# Fitting a nanobody to a cyclophilin TM1367-like domain

A phenylalanine on one of the target's strands lies against the starting nanobody, within reach of CDR1, CDR3 and the framework. The target is a cyclophilin TM1367-like domain-containing protein, possibly just one domain of it. All structures and binding outcomes here come from computation, not measurement.

Target sequence: MVEKQKQKTVRVSIFAPDPEKRLSKGLEYTITIKDKGTIIDALSVIDKQVYSNPENKIFPIYKGLINSYLQLIWDGEENKIYEDCAVNAYGPNREFMNLQDDINTNLYPNSNITIVVHAD

Starting nanobody: EVQLVESGGGVVQPGRSLRLSCAASGFTFSDSYMHWVRQAPGKGLEWIGNINDEGSTEYNPSLKSLVTISRDDSTNTLYLQMNSLRAEDTAIYYCARPQYSDDGDSDDGEISWGKGTLVTVSS

Here is the predicted structure of the unmutated complex.
């Protein structure tokens, strides 16, 4: 019961390429996730916020077929981040978290997470 | 109106150093996180790093030994220092402000970005 009220805040920045050779849009969210939350939890919260606001504009997402940042970034079959995405994640004391090696990493409170979609 | 203008690009020889600038206006620069990203010809975006409002930096681990991000809040200028440049560092370099979401809905966290400056590393 008590653990449902323990939460932490993370900052997530998502960059996607502009089809016309510039950044089309970047999004940044400061979001709240459960205490033992991972990048999967963070992306799920972002998707919920994006879908719940009709004024939100979804980035041009990979190949235009995906309306979910979680689906765009997380390969659920292999339980890993897709190879064409780069994720750089740091805790509040600049502790690097290699989420591409271990997607189940418990995120530090006040983490800064930067995701580049289509990051050759 | 938010404006970000990158400058300092050009043709440089391999092994040399180059410092890029990003002039910022239309927002409170001293309160903002700032990013550098780049895009090489025919490739996807690559995140270089960021700097927070207190001057603390985070870097892409693959570039950490080659780059330094700094800021001068008195001149509203963001800098990227690049050392030991290689041909693969040829790219358009952009500065970006990911925190401009307070004008409308709280969930509309759109990032402002510049038009970029081209760096060509060639002998």
């Amino acid at each position: 019961m008590v653990e449902k009220q323990k939460q932490k805040t993370v900052r997530v920045s998502i960059f996607a390429p502009d089809p016309e050779k510039r950044l089309s849009k970047g999004l940044e969210y400061t979001i709240t996730i459960k205490d033992k939350g991972t990048i999967i939890d963070a992306l799920s919260v972002i998707d919920k916020q994006v879908y719940s606001n009709p004024e939100n504009k979804i980035f041009p997402i990979y190949k235009g077929l995906i309306n979910s940042y979680l689906q765009l970034i997380w390969d659920g079959e292999e339980n890993k981040i897709y190879e064409d995405c780069a994720v750089n994640a740091y805790g509040p004391n600049r502790e690097f978290m290699n989420l591409q090696d271990d997607i189940n990493t418990n995120l530090y409170p006040n983490s800064n997470i930067t995701i580049v979609v289509h990051a050759d | 109106e938010v404006q970000l203008v990158e400058s300092g690009g050009g043709v440089v020889q391999p092994g040399r150093s180059l410092r890029l600038s990003c002039a910022a206006s239309g927002f409170t620069f001293s309160d903002s996180y700032m990013h550098w990203v780049r895009q090489a010809p025919g490739k996807g975006l690559e995140w270089i790093g960021n700097i927070n409002d207190e001057g603390s930096t985070e870097y892409n681990p693959s570039l950490k030994s080659l780059v330094t991000i700094s800021r001068d809040d008195s001149t509203n200028t963001l800098y990227l220092q690049m050392n030991s440049l290689r041909a693969e560092d040829t790219a358009i370099y952009y500065c970006a402000r990911p925190q401009y979401s307070d004008d409308g809905d709280s969930d509309d966290g759109e990032i402002s970005w510049g038009k970029g400056t081209l760096v060509t590393v060639s002998s």

Numbering is sequential along each chain, with no antibody scheme. Substitutions are always in the binder, and each step is compared with the incumbent, the best design so far.

## Step 1: S56W/E58Y/D108I

In CDR2, Glu58 contacts target Tyr90 and hydrogen-bonds to Asn112. Binder Ser56 and CDR3's Asp108 lack steady partners. Predicted binding is improved, and this becomes the incumbent.

The pose shifts, placing Trp56 and Tyr58 against target Arg94. Tyr58 also touches target Tyr90 and Asn112 and hydrogen-bonds to Pro92's backbone, while Ile108 meets target Tyr29. Aromatic rings suit arginine's flat, charged end, a plausible contribution, though no substitution is isolated.

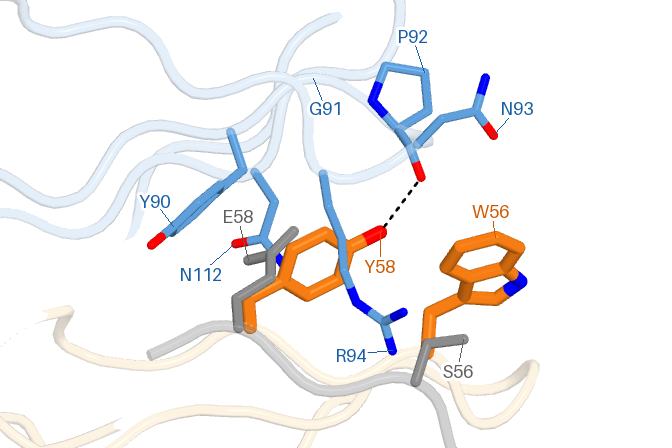
E58Y and S56W, old side chains gray and new orange, near target Tyr90, Arg94 and Asn112 in blue. Here and below, any dashes link polar atoms that lie close in one sampled model; the description keeps to bonds found in a majority of the models.

## Step 2: Y59R/I108L/E110D

Tyr59's backbone hydrogen-bonds to target Tyr90, while Ile108 and Glu110 rest on target Tyr29 and Ile58, respectively. The calculation disfavors the change. Arg59 keeps the backbone bond, but Leu108 moves to target Lys57 and Asp110 makes little contact, suggesting looser CDR3 packing.

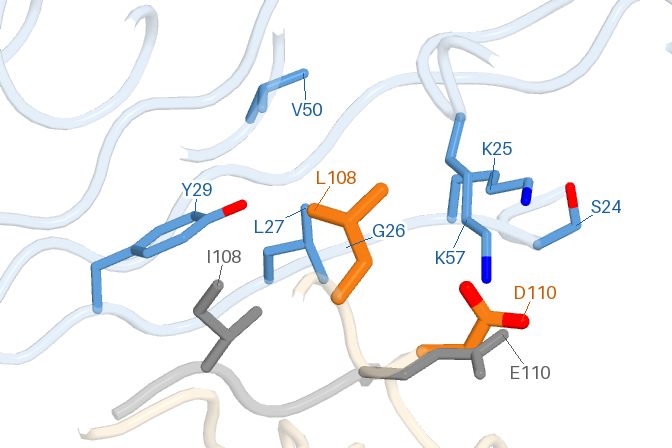
I108L and E110D near target Lys25, Tyr29 and Lys57.

## Step 3: Y58E/I108Y/E110F

Tyr58 occupies the target's Tyr90 patch, with Ile108 and Glu110 on target Tyr29 and Ile58. The set is computed to be strongly unfavorable. No reliable pose emerges, so blaming the lost Tyr58 ring is conjecture.

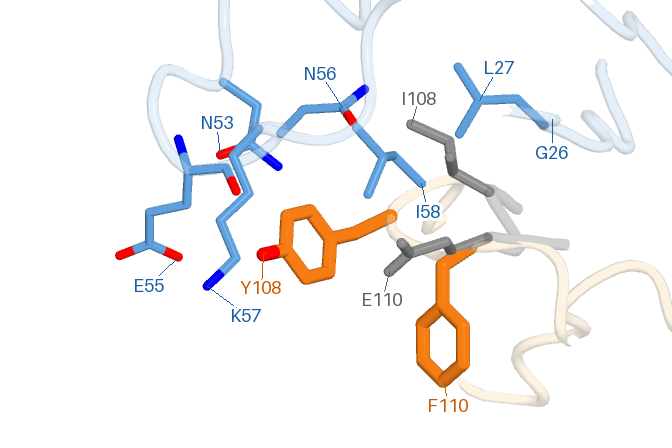
I108Y and E110F overlaid on the earlier pose, near target Leu27, Lys57 and Ile58.

## Step 4: Y33T/P98M/Y100R

CDR1's Tyr33 leans on target Arg11. In CDR3, Pro98 touches target Glu28, and Tyr100 hydrogen-bonds to both target residues. Predicted binding is greatly improved, and these substitutions carry forward.

In a shifted pose, Met98 spans target Ser13, Phe15, Gly26, Leu27 and Glu28, and binder Gln99 pairs with Glu28's backbone. Thr33 and Arg100 only graze the target. Flexible, nonpolar methionine probably fits this strand surface well, although removing the tyrosines may also matter.

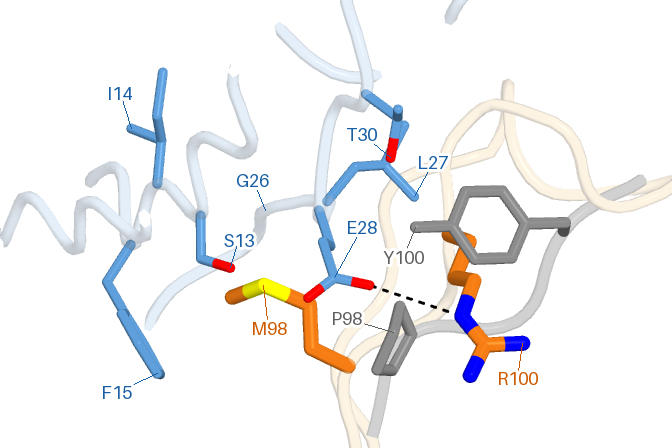
P98M and Y100R near target Phe15, Leu27 and Glu28.

## Step 5: W56S/Y58E/M98I

Trp56 and Tyr58 contact target Arg94, and Met98 lies across the strands. Replacing them is predicted to destabilize the complex greatly. The pose moves, the Arg94 packing disappears, and Ile98 reaches only target Glu28. Shorter or less bulky side chains apparently leave both patches undercovered.

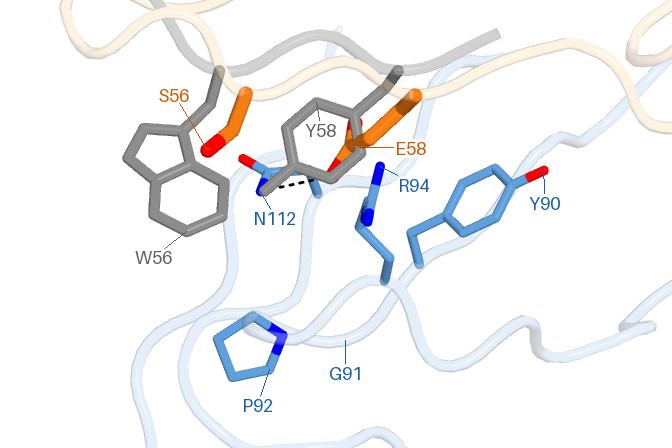
Y58E and W56S near target Tyr90, Arg94 and Asn112.

## Step 6: M98R/Q99Y/R100Y

Met98 covers target Phe15, Gln99 pairs with target Glu28, and Arg100 makes only glancing contact. The calculation strongly disfavors this variant and yields no dependable pose. Burying a charge at position 98 is one possible cost.

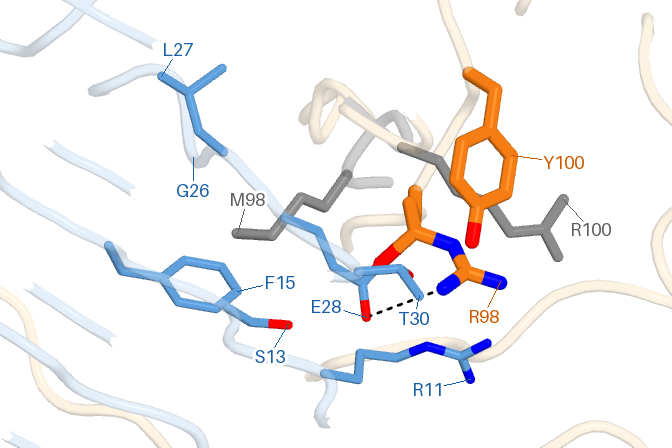
M98R and R100Y near target Arg11, Phe15 and Glu28.

## Step 7: I108T/E110W/I111N

Ile108 now only brushes the target, Glu110 forms a salt bridge with target Lys21, and Ile111 covers target Phe15 and Ser24 through Gly26. Predicted binding is sharply reduced.

Thr108 has no steady contact, Trp110 rests on target Lys25, and Asn111 hydrogen-bonds to target Gly26 but leaves Phe15. The new contacts seem poor compensation for lost nonpolar packing and charge pairing.

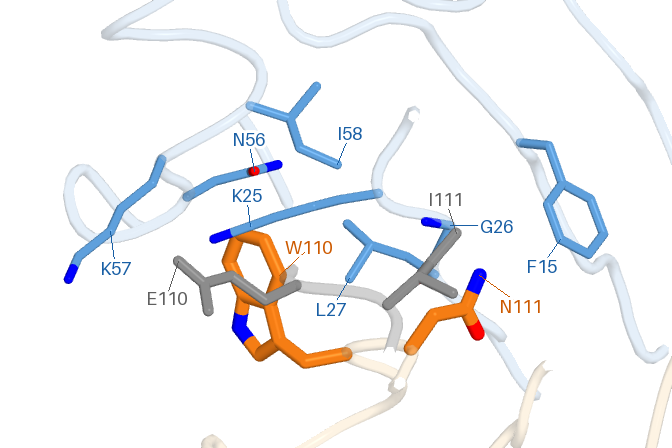
I111N and E110W near target Phe15, Lys25 and Gly26.

## Step 8: W56E/M98I/Q99Y

Trp56 sits on target Arg94, while Met98 and Gln99 engage the strands. The result is computed to be highly unfavorable. Glu56 hardly reaches Arg94 despite its opposite charge, Ile98 again touches only target Glu28, and Tyr99 loses the backbone pairing. Isoleucine's repeated retreat suggests that hydrophobicity alone is insufficient here.

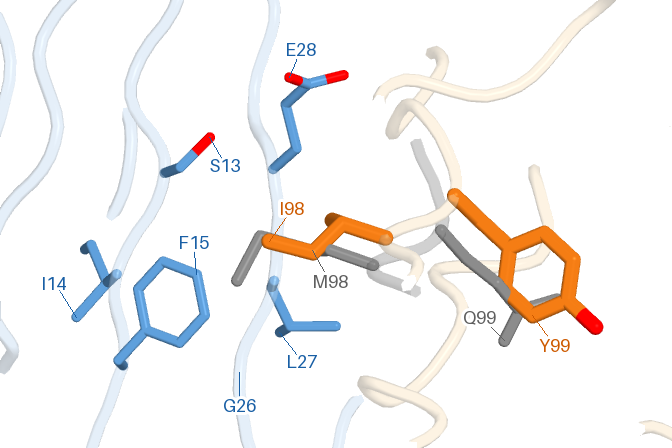
M98I and Q99Y near target Ser13, Phe15 and Glu28.

## Step 9: N50A/M98Q/I108D

CDR2's Asn50 skims target Thr114, Ile108 skims target Lys57 and Ile58, and Met98 spans the strands. Predicted binding is much reduced, with no trustworthy pose. Glutamine approaches methionine's length, so its polarity may be a problem, though the other substitutions could contribute.

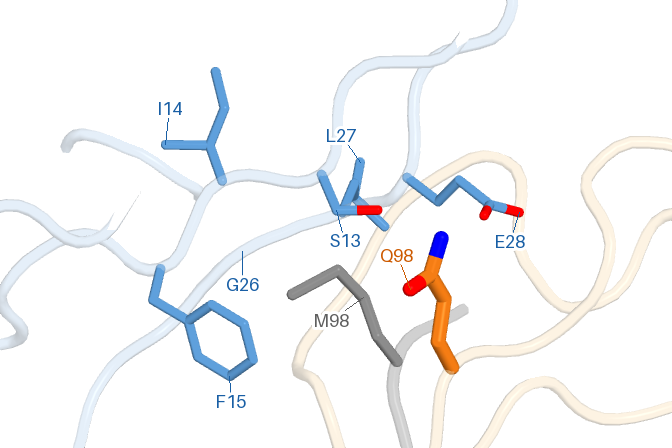
M98Q overlaid on the earlier pose, near target Phe15 and Glu28.

## Step 10: N50L/Q99F/D107Y

Asn50 lies near target Thr114, Gln99 pairs with target Glu28, and Asp107 hydrogen-bonds to target Asn53. This combination is heavily disfavored by the calculation.

Leu50 stays marginal, and Tyr107 hydrogen-bonds to target Thr30 in a shifted pose. Binder positions 99 and 101 both lose their backbone pairing with Glu28, which likely outweighs that gain.

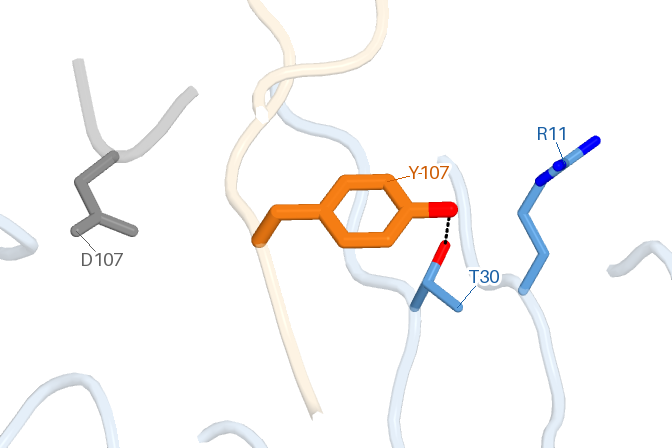
D107Y near target Arg11 and Thr30.

## Step 11: M98P/D107E/I108Q

Met98 reaches across to target Ser13, Asp107 bonds to target Asn53, and Ile108 is peripheral. The change is computed to be unfavorable. Pro98 keeps methionine's partners except Ser13, Glu107 loses Asn53, and Gln108 remains peripheral. The retained strand coverage may explain why this loss is milder than others involving Met98.

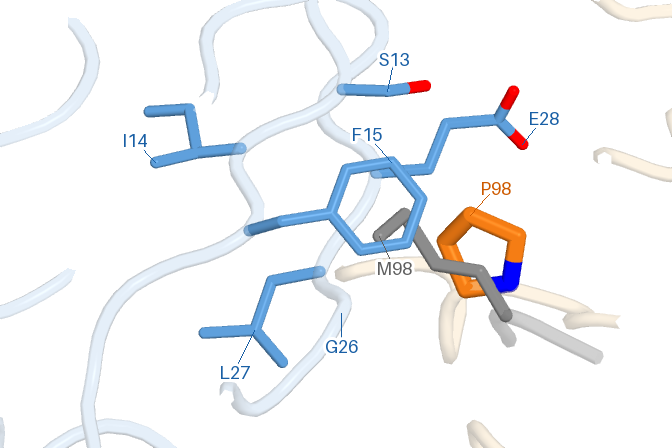
M98P near target Ser13, Phe15 and Glu28.

## Step 12: Y59N/S101D/S106T

Tyr59 bonds to target Tyr90, Ser101 hydrogen-bonds to target Glu28's backbone and touches Tyr29, and Ser106 grazes target Leu27. The substitutions are predicted to destabilize the complex severely.

Asn59 retains its backbone bond and Thr106 contributes little, but Asp101 disengages and other CDR3 backbone bonds vanish. A carboxylate near target Glu28 may push the loop away.

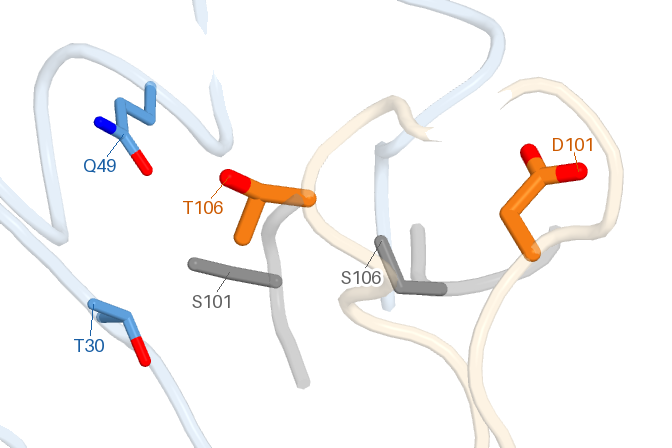
S101D and S106T near target Thr30 and Gln49.

## Step 13: S101T/S106P/G109K

Ser101 and Gly109 pair with the backbones of target Glu28 and Gly26, while Ser106 scarcely makes contact. Predicted binding is greatly reduced. Lys109 switches to target Glu28, adding a salt bridge, but Thr101 and Pro106 have no steady partners. The new charge pair probably comes at the expense of the loop's alignment.

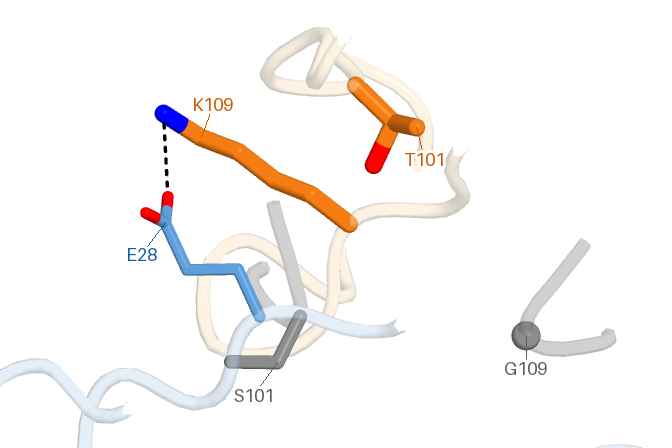
G109K and S101T near target Glu28.

## Step 14: Y58D/M98W/G109S

Tyr58 touches the target's Tyr90 patch, Met98 its Phe15 patch, and Gly109 its Gly26 backbone. The calculation strongly disfavors the set. Without a credible pose, crowding by Trp98 and lost aromatic packing remain only possibilities.

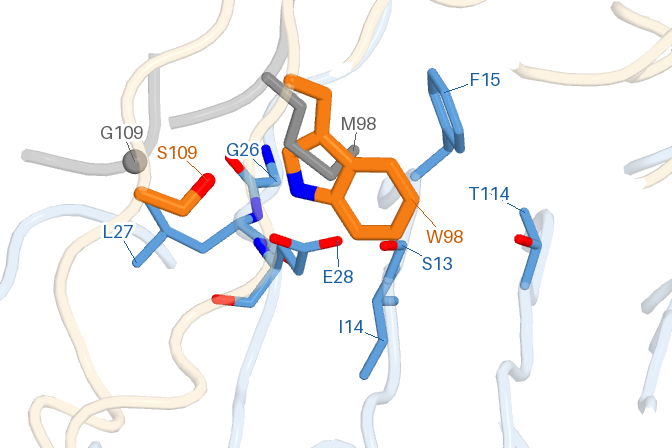
M98W and G109S overlaid on the earlier pose, near target Phe15, Gly26 and Glu28.

## Step 15: N50Y/G109Q/I111H

Asn50 borders target Thr114, Gly109 pairs with target Gly26, and Ile111 lies on target Phe15. The variant is computed to be very unfavorable, and its placement is uncertain. Extra bulk or a more polar residue beside Phe15 might interfere, but no contacts confirm this.

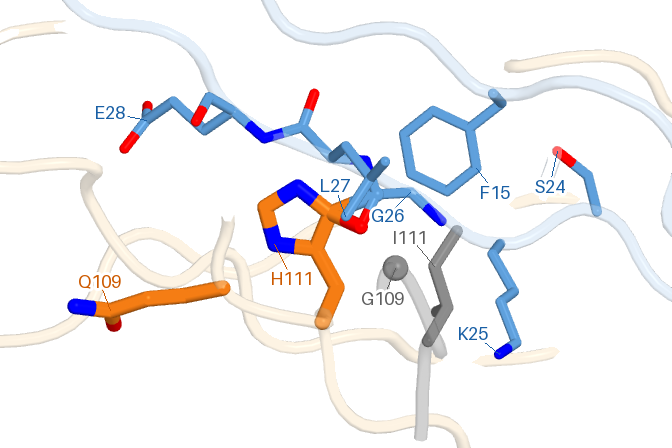
I111H and G109Q near target Phe15, Lys25 and Gly26.

## Step 16: M98P/Q99Y/D107E

Met98 covers the strands, Gln99 pairs with target Glu28, and Asp107 bonds to target Asn53. Predicted binding is steeply reduced. Pro98 touches only Glu28, and neither Tyr99 nor Glu107 holds a contact. Step 11 shares M98P/D107E, so Q99Y is the likely extra burden, although position 108 also differs.

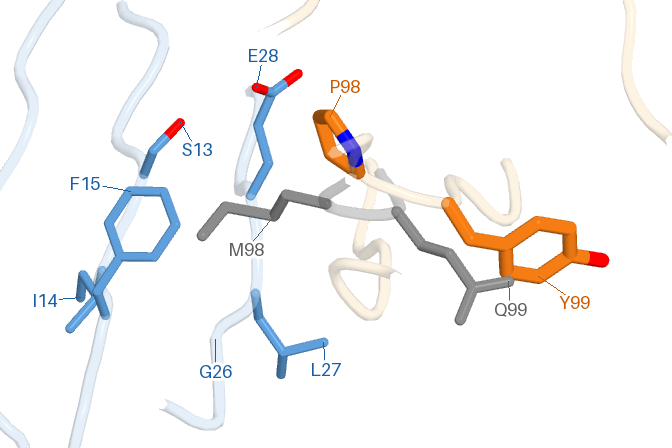
M98P and Q99Y near target Phe15, Gly26 and Glu28.

## What this target wants

The best design is the step 4 incumbent, Y33T/S56W/E58Y/P98M/Y100R/D108I. Its predicted binding is greatly improved over the start, and its interface is modelled with confidence.

Final nanobody: EVQLVESGGGVVQPGRSLRLSCAASGFTFSDSTMHWVRQAPGKGLEWIGNINDEGWTYYNPSLKSLVTISRDDSTNTLYLQMNSLRAEDTAIYYCARMQRSDDGDSDIGEISWGKGTLVTVSS

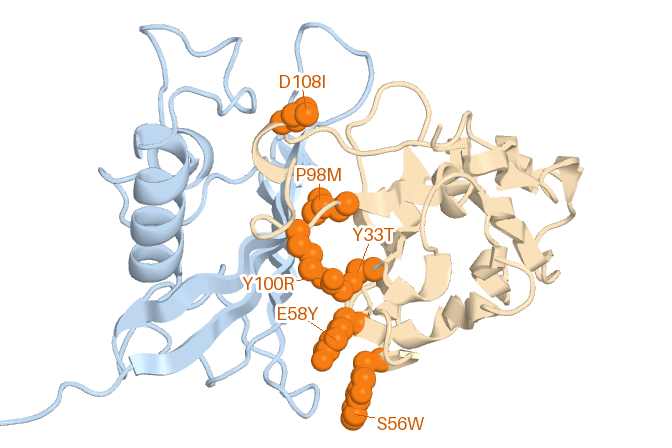
The final complex, target pale blue and binder pale orange, with substituted side chains as orange spheres.

The predictions favor nonpolar coverage of target Phe15, with flexible Met98 and aliphatic Ile111 supported by framework Val37, Trp47 and Trp113. In CDR2, they favor aromatic Trp56 and Tyr58 at the patch around target Arg94. They also favor a CDR3 whose Gln99, small Ser101 and Gly109 pair with the target backbone at Glu28 and Gly26, while acidic Asp107 and Glu110 reach target Asn53 and Lys21.

Because substitutions come in groups, single-position preferences remain inferences. The calculations argue against polar, branched or oversized residues at binder position 98, aromatics at 99, acids at 56 and 58, larger residues at 101 and 109, and polar ones at 111. They consistently disfavor new side-chain contacts that cost CDR3 its backbone pairing.